Mutating a minibinder against a fungal CVNH domain-containing protein

The target, a CVNH domain-containing protein from leotiomyceta: MKSTLIYGVSLLSLLPTTFADFHINNVYNSVVTSGSSQQHWTSYVACPSNYWNCKCMANNDRAGHLVDGDLGSSFFSIEAGFCGMEKMNFYQDGGEYKIYIDGGDGSEVGTCYQNNESKECAIFGGSAYTGGGMVCITYACNP

The starting design, a 63-residue minibinder: QPGPEFDLDDPDDRQKAIEFLQRVFEERAAAGSERFKRLLKEFRERYNNLNKSSIVSFFYQLN

The predicted pose of the binder on its target:
């Protein structure tokens, strides 16, 4: 989305960013490939909270991807383009993360909190599962 | 492009996943696959007792 200001904006909303948020989940993937050979991998997937579904979680539709660290590291980033946002930087603060825009004015734009909500996705030949992650609340996410 | 995906924690989507499995098993069995004829038989026998775990197990069998 090129507009970081307003989105679904063809409508009445004038202040959509005040309630925008997203999930970040540790996703365990399992797929059977040719024969009975099974492959497993873990990924860290960010999904807008209004699109926290299997299209995002399992197939990376509208997904953000963590770089420069993982969920659980003292620091990580999400590349520009997720939620219509510039690159975001996340600094661990106890059990939370504080969010800053890369190259911004240094002001905190949001916070991530622990979230234990699970989801299991069936996909062709496999599954994707998360037992939890973080929920991030920020005014800057305009999906 | 990725195939279909189903949220097994959503009752409507779980039902769609079951219907998808049934359609794929029926199509492949009709095309002559003995493996899918056996899977279709097993799927029909377990139809009324499907849960998330058994549904996932059948999805693994699609490959």
């Amino acid at each position: 989305m090129k507009s970081t200001l307003i989105y679904g904006v063809s409508l009445l909303s004038l202040l959509p960013t005040t309630f925008a948020d997203f999930h970040i989940n540790n996703v365990y993937n399992s797929v059977v490939t040719s024969g009975s050979s099974q492959q497993h991998w873990t990924s860290y997937v960010a999904c807008p909270s209004n699109y926290w579904n299997c299209k995002c979680m399992a197939n990376n539709d509208r997904a953000g991807h963590l770089v420069d660290g993982d969920l659980g590291s003292s620091f990580f980033s999400i590349e520009a383009g997720f939620c219509g946002m510039e690159k975001m930087n996340f600094y661990q603060d106890g059990g939370e993360y504080k969010i800053y825009i890369d190259g911004g004015d240094g002001s905190e734009v949001g916070t991530c909190y622990q979230n234990n909500e699970s989801k299991e996705c069936a996909i062709f030949g496999g599954s994707a599962y998360t037992g939890g992650g973080m929920v991030c609340i920020t005014y800057a996410c305009n999906p | 492009q990725p195939g279909p995906e189903f949220d097994l924690d959503d009752p409507d989507d779980r039902q769609k996943a079951i219907e998808f499995l049934q359609r794929v098993f029926e199509e492949r069995a009709a095309a002559g696959s003995e493996r899918f004829k056996r899977l279709l038989k097993e799927f029909r026998e377990r139809y009324n007792n499907l849960n998330k775990s058994s549904i996932v197990s059948f999805f693994y069998q699609l490959n």

The site centred on target residues Ser118 to Ser127, flanked by a strand bearing Ser30 and Val32 and by helical Cys54, Lys55 and Asn59. The binder met it with its N-terminal loop, Phe20 of its first helix, and the end of its third helix. All structures and binding effects here were predicted by computation, and none was measured. Each variant was built on and compared with the template, the best design up to that point.

Variant 1. Phe6His, Leu8Val, Phe59Gln and Tyr60Phe altered both ends of the binder. Phe6, Leu8 and Phe59 had paired backbones with target Ala122, Glu120 and Gly125, respectively, while Tyr60 had hydrogen-bonded to target Ser30 and Ser127. Predicted affinity was far lower. No reliable complex emerged, and the loss could not be assigned to any one mutation.

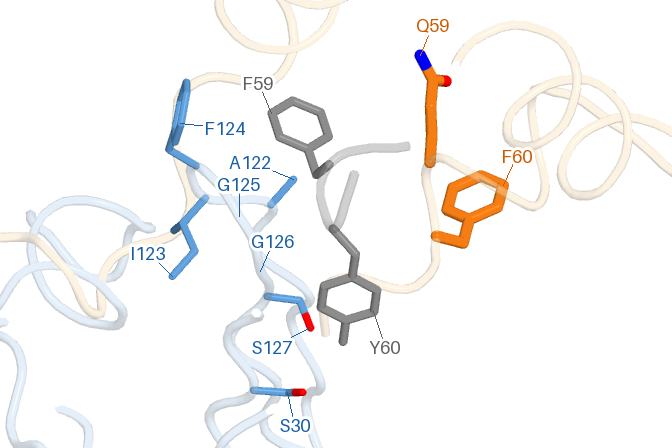
Tyr60Phe and Phe59Gln overlaid on the template's pose near target Ser30 and Ala122 to Ser127, with old side chains gray, new ones orange and target residues blue. Each close-up shows one of several predicted models, with close polar atoms joined by dashes; the text counts only contacts that most of the models share.

Variant 2. Glu5Ala, Phe6Val, Leu8Phe and Phe20Leu came together. Glu5 had formed a salt bridge with target Lys55, Phe6 and Leu8 had bonded to the target backbone, and Phe20 had rested on target Phe124. The variant ranked about level and was not kept. The Lys55 bridge, the Phe124 contact and the bonds from binder positions 8 and 9 to target Glu120 disappeared. However, Val6 kept its backbone bond, Val6 and Phe8 both lay against target Ala122, and binder Asp9 gained a salt bridge with target Lys119. Gains may have offset losses.

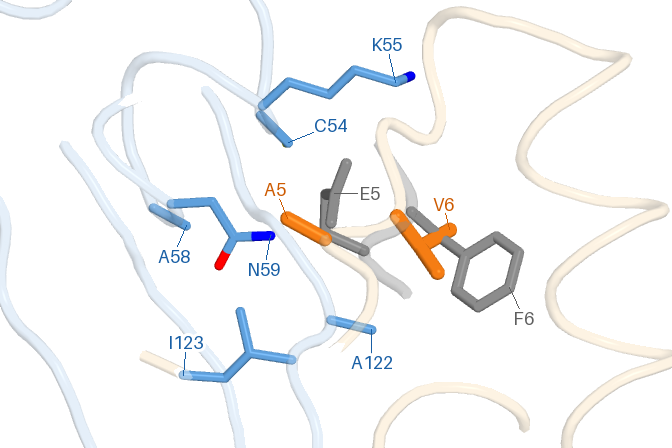
Glu5Ala and Phe6Val beside target Cys54, Lys55, Asn59 and Ala122.

Variant 3. Pro4Met and Phe6Trp changed the loop, and Phe59Leu and Leu62Arg the third helix. Pro4 had grazed target Ala122 to Phe124, Phe6 had bonded to target Ala122, and Phe59 and Leu62 had together covered those same residues. The variant ranked much lower, with no dependable pose. Placing a charge against this nonpolar patch was one possible cause.

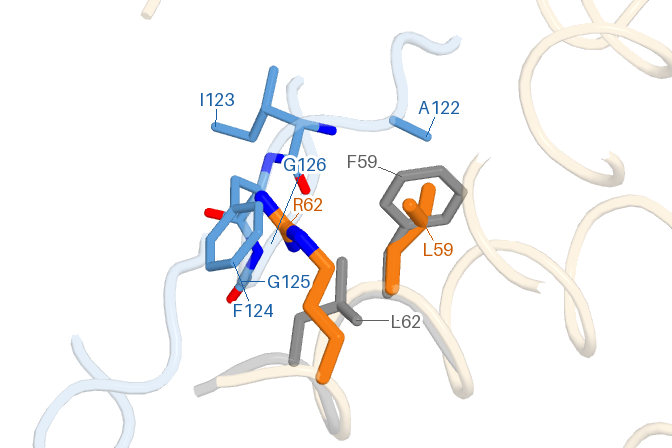
Phe59Leu and Leu62Arg overlaid on the template's pose near target Ala122 to Gly126.

Variant 4. Leu62Tyr replaced a helical side chain that had leaned on target Phe124. Predicted affinity fell sharply, and the binder's placement became uncertain. Two aromatic rings can stack well, but this spot probably suited compact leucine better than a long, rigid, polar-tipped ring.

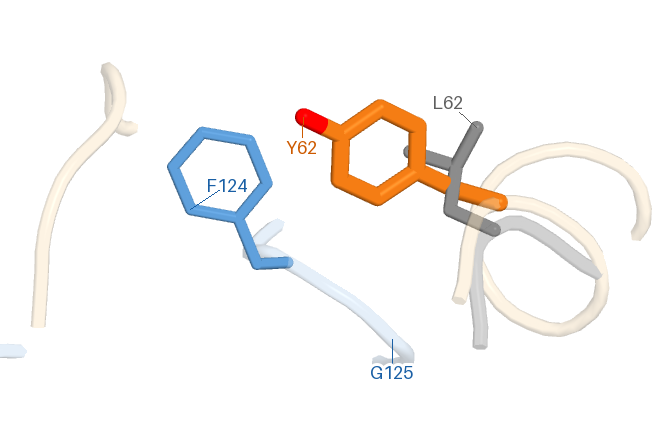
Leu62Tyr beside target Phe124 and Gly125.

Variant 5. Asp9Glu, Phe20Tyr, Phe59Leu and Tyr60Phe were all conservative substitutions. Asp9 had hydrogen-bonded to the backbone of target Glu120, the phenylalanines had covered target Ala122 to Phe124, and Tyr60 had bonded to target Ser30 and Ser127. The combination ranked far lower and gave no trustworthy complex. Even chemically similar residues can change reach and hydrogen bonding.

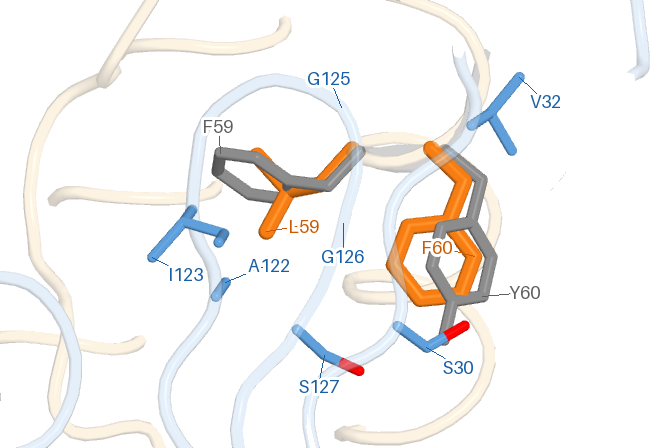
Tyr60Phe and Phe59Leu overlaid on the template's pose near target Ser30, Val32, Ala122 and Ile123.

Variant 6. Phe6Met changed a loop residue whose only steady target contact was a backbone bond to Ala122. Predicted affinity was much lower, and no convincing pose remained. Methionine can make the same backbone bond, so the contacts did not explain this. The ring may have steadied the binder's own loop, a role that Val6 and Phe8 perhaps shared in variant 2.

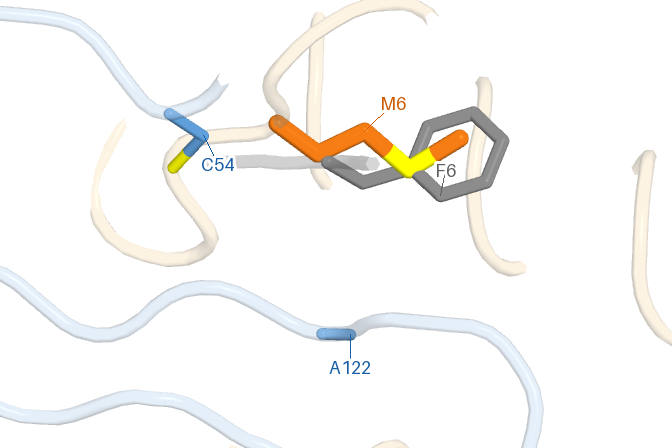
Phe6Met overlaid on the template's pose near target Cys54 and Ala122.

Variant 7. Asp9Pro replaced the loop residue hydrogen-bonded to the backbone of target Glu120. It ranked far below the template, without a reliable docking position. Proline lacks both an amide hydrogen and a polar side chain, and its ring may also have forced the loop into an unsuitable shape.

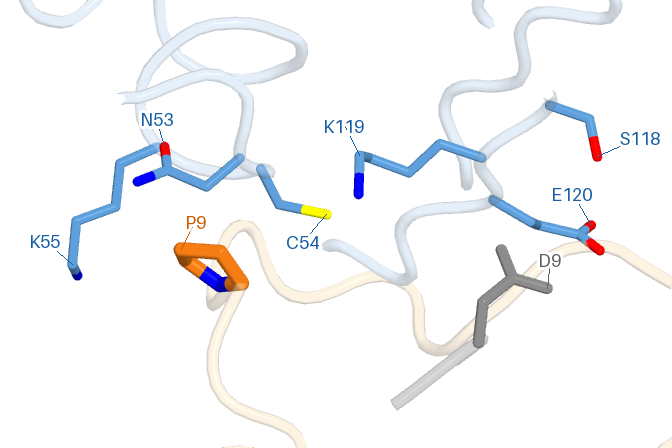
Asp9Pro overlaid on the template's pose near target Ser118, Lys119 and Glu120.

Variant 8. Phe6Ser put a small polar residue at the position paired with the backbone of target Ala122. Predicted affinity dropped steeply, and the complex could not be placed with confidence. As with methionine, the side chain evidently mattered despite making no steady target contact, possibly by shaping the loop.

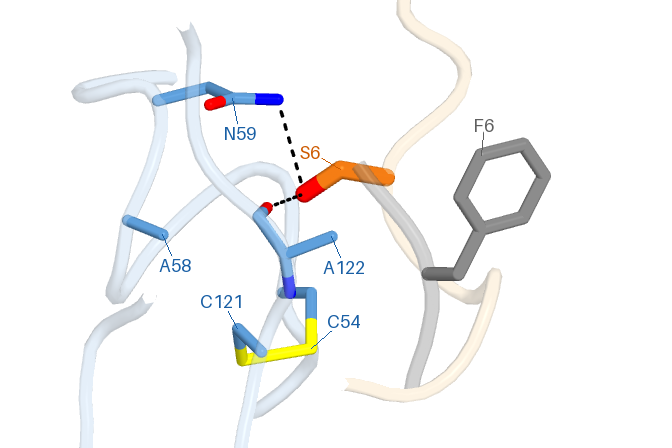
Phe6Ser beside target Cys54, Asn59, Cys121 and Ala122.

Variant 9. Asp9Leu, Phe20Ala, Lys52Arg and Tyr60Val were combined. Asp9 had bonded to target Glu120, which Lys52 only brushed, while Phe20 had touched target Phe124 and Tyr60 had lain across target Ser30, Val32, Gly125 and Gly126. The variant ranked much lower, with no settled pose. Lost polar groups and reduced bulk could both have contributed.

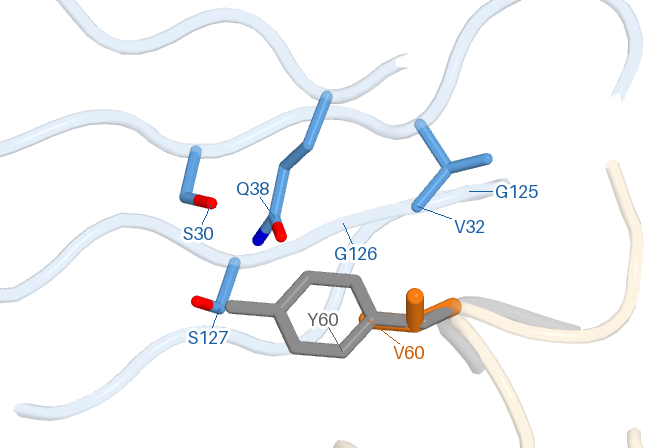
Tyr60Val overlaid on the template's pose near target Ser30, Val32 and Gly125 to Ser127.

Variant 10. Pro2Val, Phe6Ile, Asp7Tyr and Asp9Tyr all lay in the N-terminal loop. On the target, Pro2 had skimmed Asn59, Phe6 and Asp9 had bonded to Ala122 and Glu120, and Asp7 had formed a salt bridge with Lys119. Predicted affinity was far lower, and no credible complex formed. Removing the acidic groups near that lysine was a plausible but untested cause.

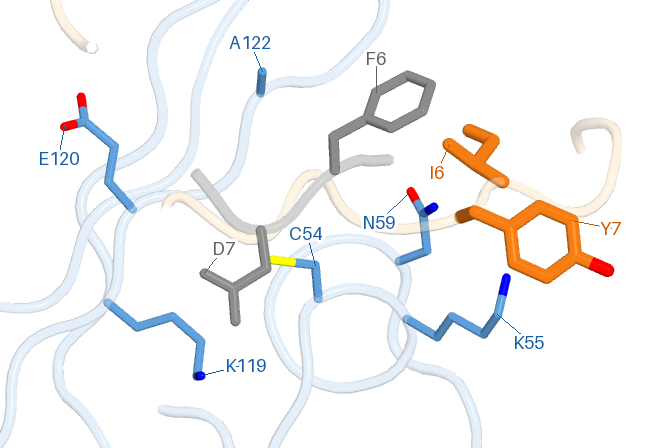
Phe6Ile and Asp7Tyr overlaid on the template's pose near target Cys54, Lys119 and Ala122.

Variant 11. Asp7Asn, Leu8Ile, Phe20Ser and Asn63Thr spanned the interface. The old residues had touched target Lys119, Ala122, Phe124 and Val32, respectively, with Asn63 hydrogen-bonded to the Val32 backbone. This set ranked far lower and left the pose unresolved. Asparagine cannot form a salt bridge and serine offers little nonpolar surface, though neither mutation was tested alone.

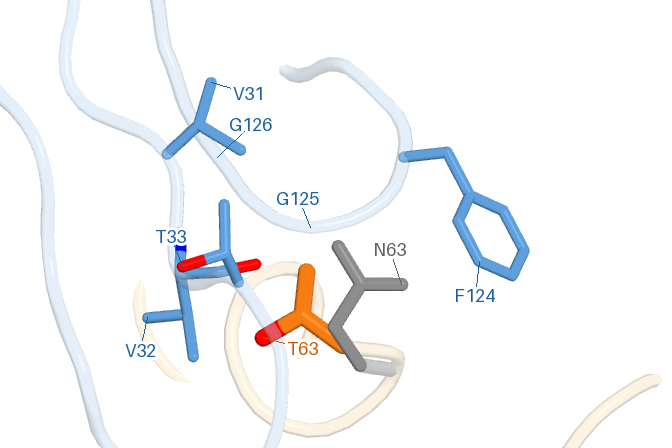
Asn63Thr overlaid on the template's pose near target Val32, Thr33 and Phe124.

Variant 12. Asp9Glu, now alone, added one methylene to the residue bonded to the backbone of target Glu120. Predicted affinity fell a long way. Glu9 made only glancing contact with Glu120, and binder Phe59 lost its contact with target Ile123. Since the charge was unchanged, aspartate's short reach probably mattered. That bond alone was not the whole explanation, because variant 2 had lost it while Asp9 found another partner.

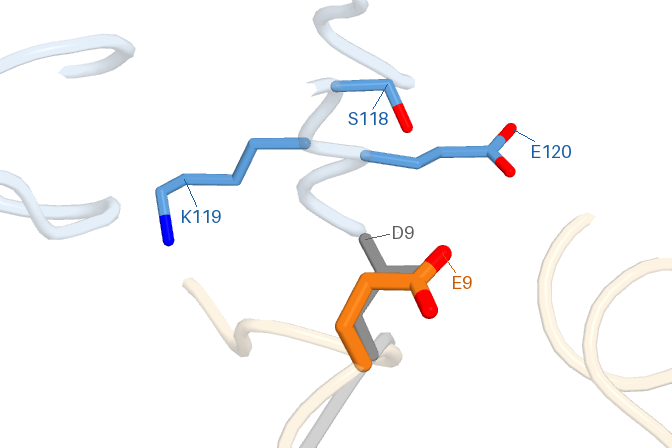
Asp9Glu beside target Ser118, Lys119 and Glu120.

Variant 13. Tyr60Lys replaced a third-helix ring that had hydrogen-bonded to target Ser30 and Ser127 and lain against target Val32, Gly125 and Gly126. Predicted affinity was higher, and this variant became the template. Lys60 kept the Ser30 bond and the Val32 and Gly126 contacts, let go of Ser127 and Gly125, and gained a hydrogen bond to target Gln38. Its flexible chain probably suited this mixed surface, covering the valine while the amine reached polar partners.

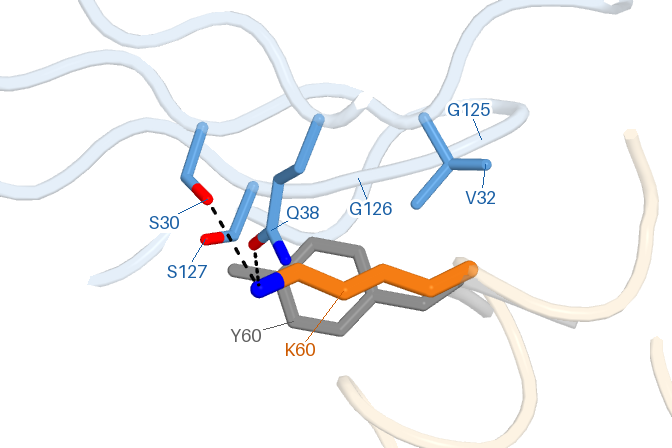
Tyr60Lys beside target Ser30, Val32, Gln38 and Ser127.

Variant 14. Pro4Gly, Phe6Glu, Phe20Tyr and Phe59Thr were applied to the Lys60 template. Pro4 had lightly touched the target's Ala122 to Phe124 stretch, Phe6 had bonded to its backbone, and Phe20 and Phe59 had covered its side chains. The variant ranked much lower, with no reliable pose. A looser loop and reduced nonpolar coverage were both possible reasons.

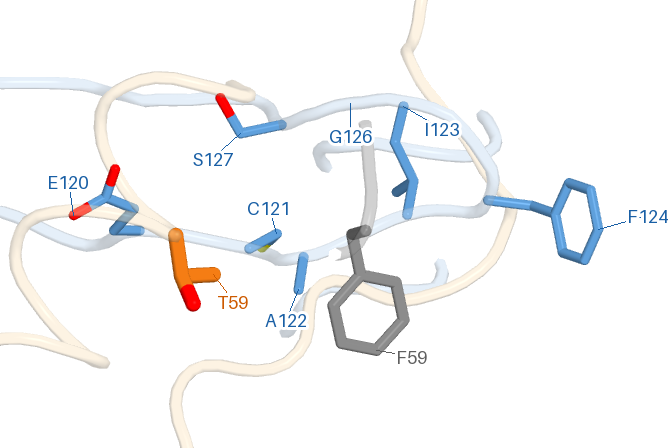
Phe59Thr overlaid on the template's pose near target Ala122, Ile123 and Phe124.

Variant 15. Gly3Asp added a side chain to a loop residue whose backbone had hydrogen-bonded to target Asn59. Predicted affinity was essentially unchanged, so the template stayed. Asp3 gave up that bond and touched target Phe124 instead, apparently an even trade.

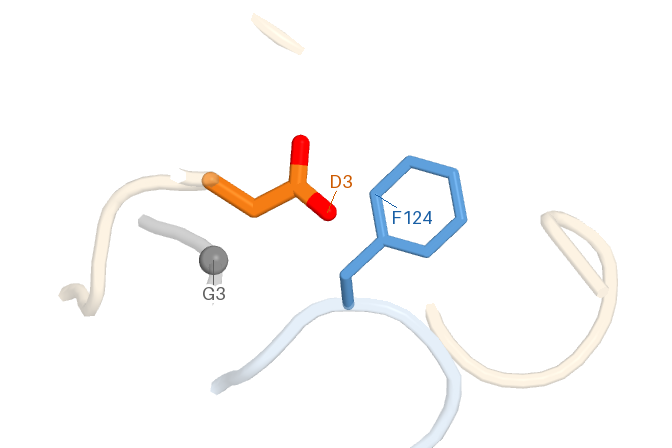
Gly3Asp beside target Phe124.

Variant 16. Gly3Asp returned with Glu5Ser, Glu19Asp and Asn49Ser. Gly3 had bonded to target Asn59, while Glu5 had bonded to Asn59, bridged to target Lys55 and touched target Cys54 and Ile123. Glu19 and Asn49 had made no lasting target contact. The variant ranked higher and became the template, with all four mutations carried forward. Ser5 kept the Asn59 bond and Cys54 contact without the salt bridge, Asp3 only grazed Asn59, and Asp19 and Ser49 stayed off the interface. The contacts did not explain the gain. Gly3Asp had been neutral alone, and the other mutations were never isolated.

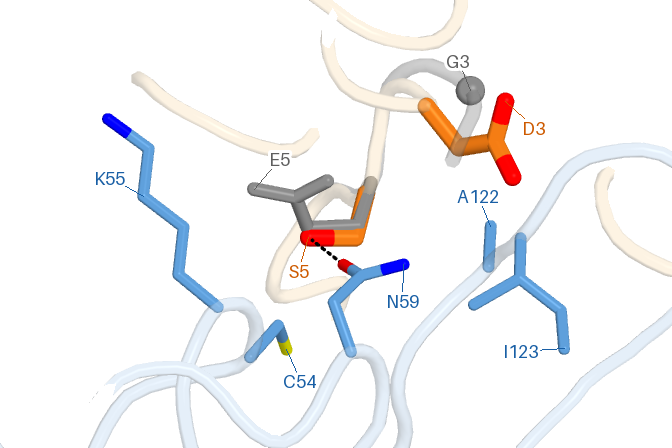
Glu5Ser and Gly3Asp beside target Cys54, Lys55 and Asn59.

Variant 17. Pro4Met, Phe59Trp, Lys60Arg and Asn63Val came next. Pro4 had sat at the edge of the interface, Phe59 had covered target Ala122 and Ile123, and Lys60 and Asn63 had hydrogen-bonded to target Ser30 and Val32. Predicted affinity was far lower, and the pose was uncertain. Larger side chains may have crowded the helix end, and valine offered no side-chain hydrogen bond.

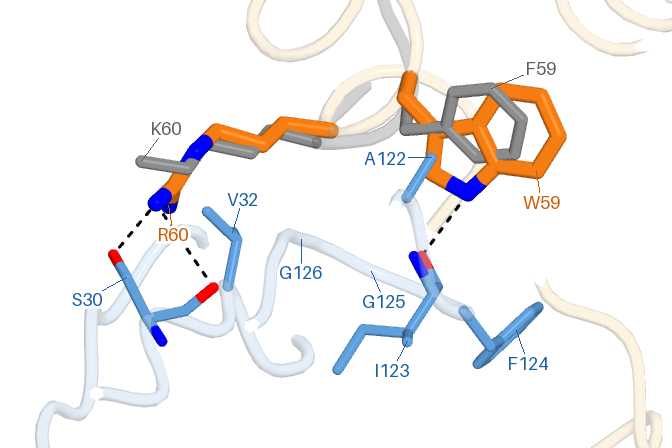
Lys60Arg and Phe59Trp beside target Ser30, Val32 and Ala122 to Gly126.

Variant 18. Phe20His swapped the first-helix ring that rested on target Phe124 for a smaller, polar one. The variant ranked lower. His20 held no steady target contact, although binder Asn63 gained one with target Thr33. Leu20 had also lost the Phe124 contact in variant 2 at no net cost, so either the accompanying mutations compensated there or histidine's polarity was the problem here.

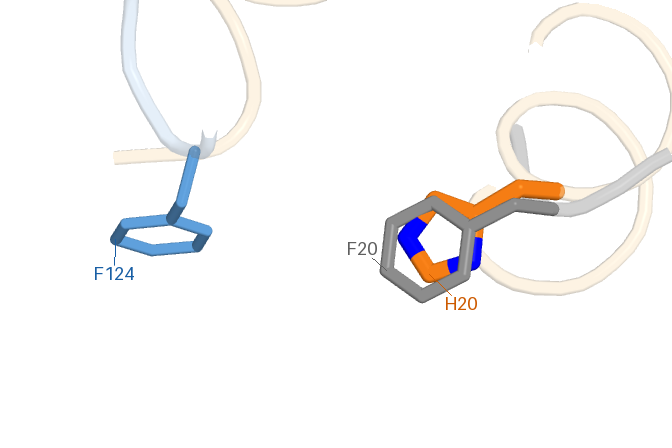
Phe20His beside target Phe124.

Variant 19. Phe6Tyr, Leu8Phe, Asp9Pro and Phe59Val changed residues that had bonded to the target backbone at Ala122, Glu120 and Gly125. Predicted affinity was much lower, with no dependable complex. Asp9Pro had been very costly alone on the starting design and might have sufficed here.

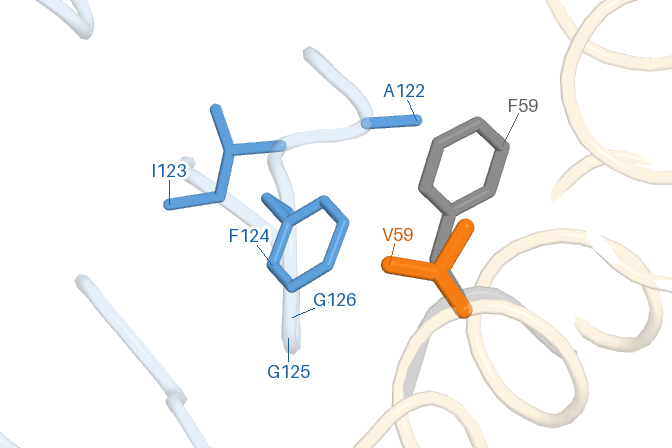
Phe59Val overlaid on the template's pose near target Ala122 to Gly126.

The best design was variant 16, carrying Gly3Asp, Glu5Ser, Glu19Asp, Asn49Ser and Tyr60Lys. Its predicted affinity was far higher than the starting design's, and its interface was modelled with confidence.

Its sequence: QPDPSFDLDDPDDRQKAIDFLQRVFEERAAAGSERFKRLLKEFRERYNSLNKSSIVSFFKQLN

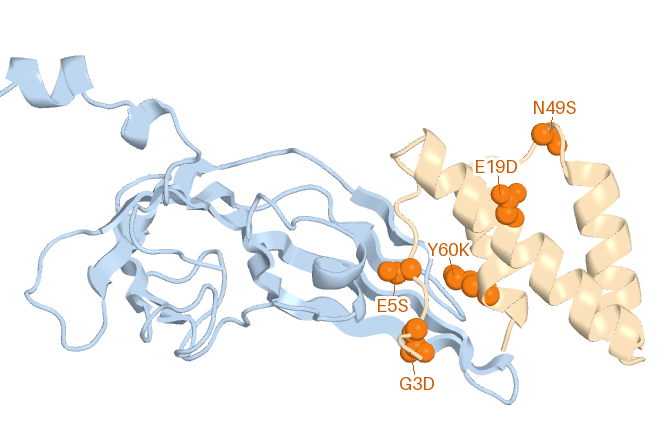
The whole final complex, with the target pale blue, the binder pale orange and side chains that differ from the start as orange spheres.

The predictions favored a binder loop that paired backbones with target Glu120 and Ala122 through Leu8 and Phe6, with Asp7 bridging to target Lys119. Position 6 preferred phenylalanine to methionine or serine, and valine was tolerated in one combination. Position 9 preferred short, acidic aspartate to glutamate or proline. At position 5, a small serine bonded to target Asn59 was enough, and the salt bridge to target Lys55 appeared dispensable.

Over the target's nonpolar Ala122 to Phe124 patch, the predictions favored binder Phe20, Phe59 and Leu62, and argued against histidine at 20 or tyrosine at 62. Every variant that changed Phe59 ranked far lower, though it was never changed alone. Beside target Ser30 and Val32, they favored a flexible, polar-tipped lysine at position 60, whose Ser30 bond persisted in the best design while its Gln38 bond did not. Binder Asn63 completed that edge by bonding to the Val32 backbone. The main thing to avoid was changing several of these contact residues at once, which nearly always cost the predicted pose.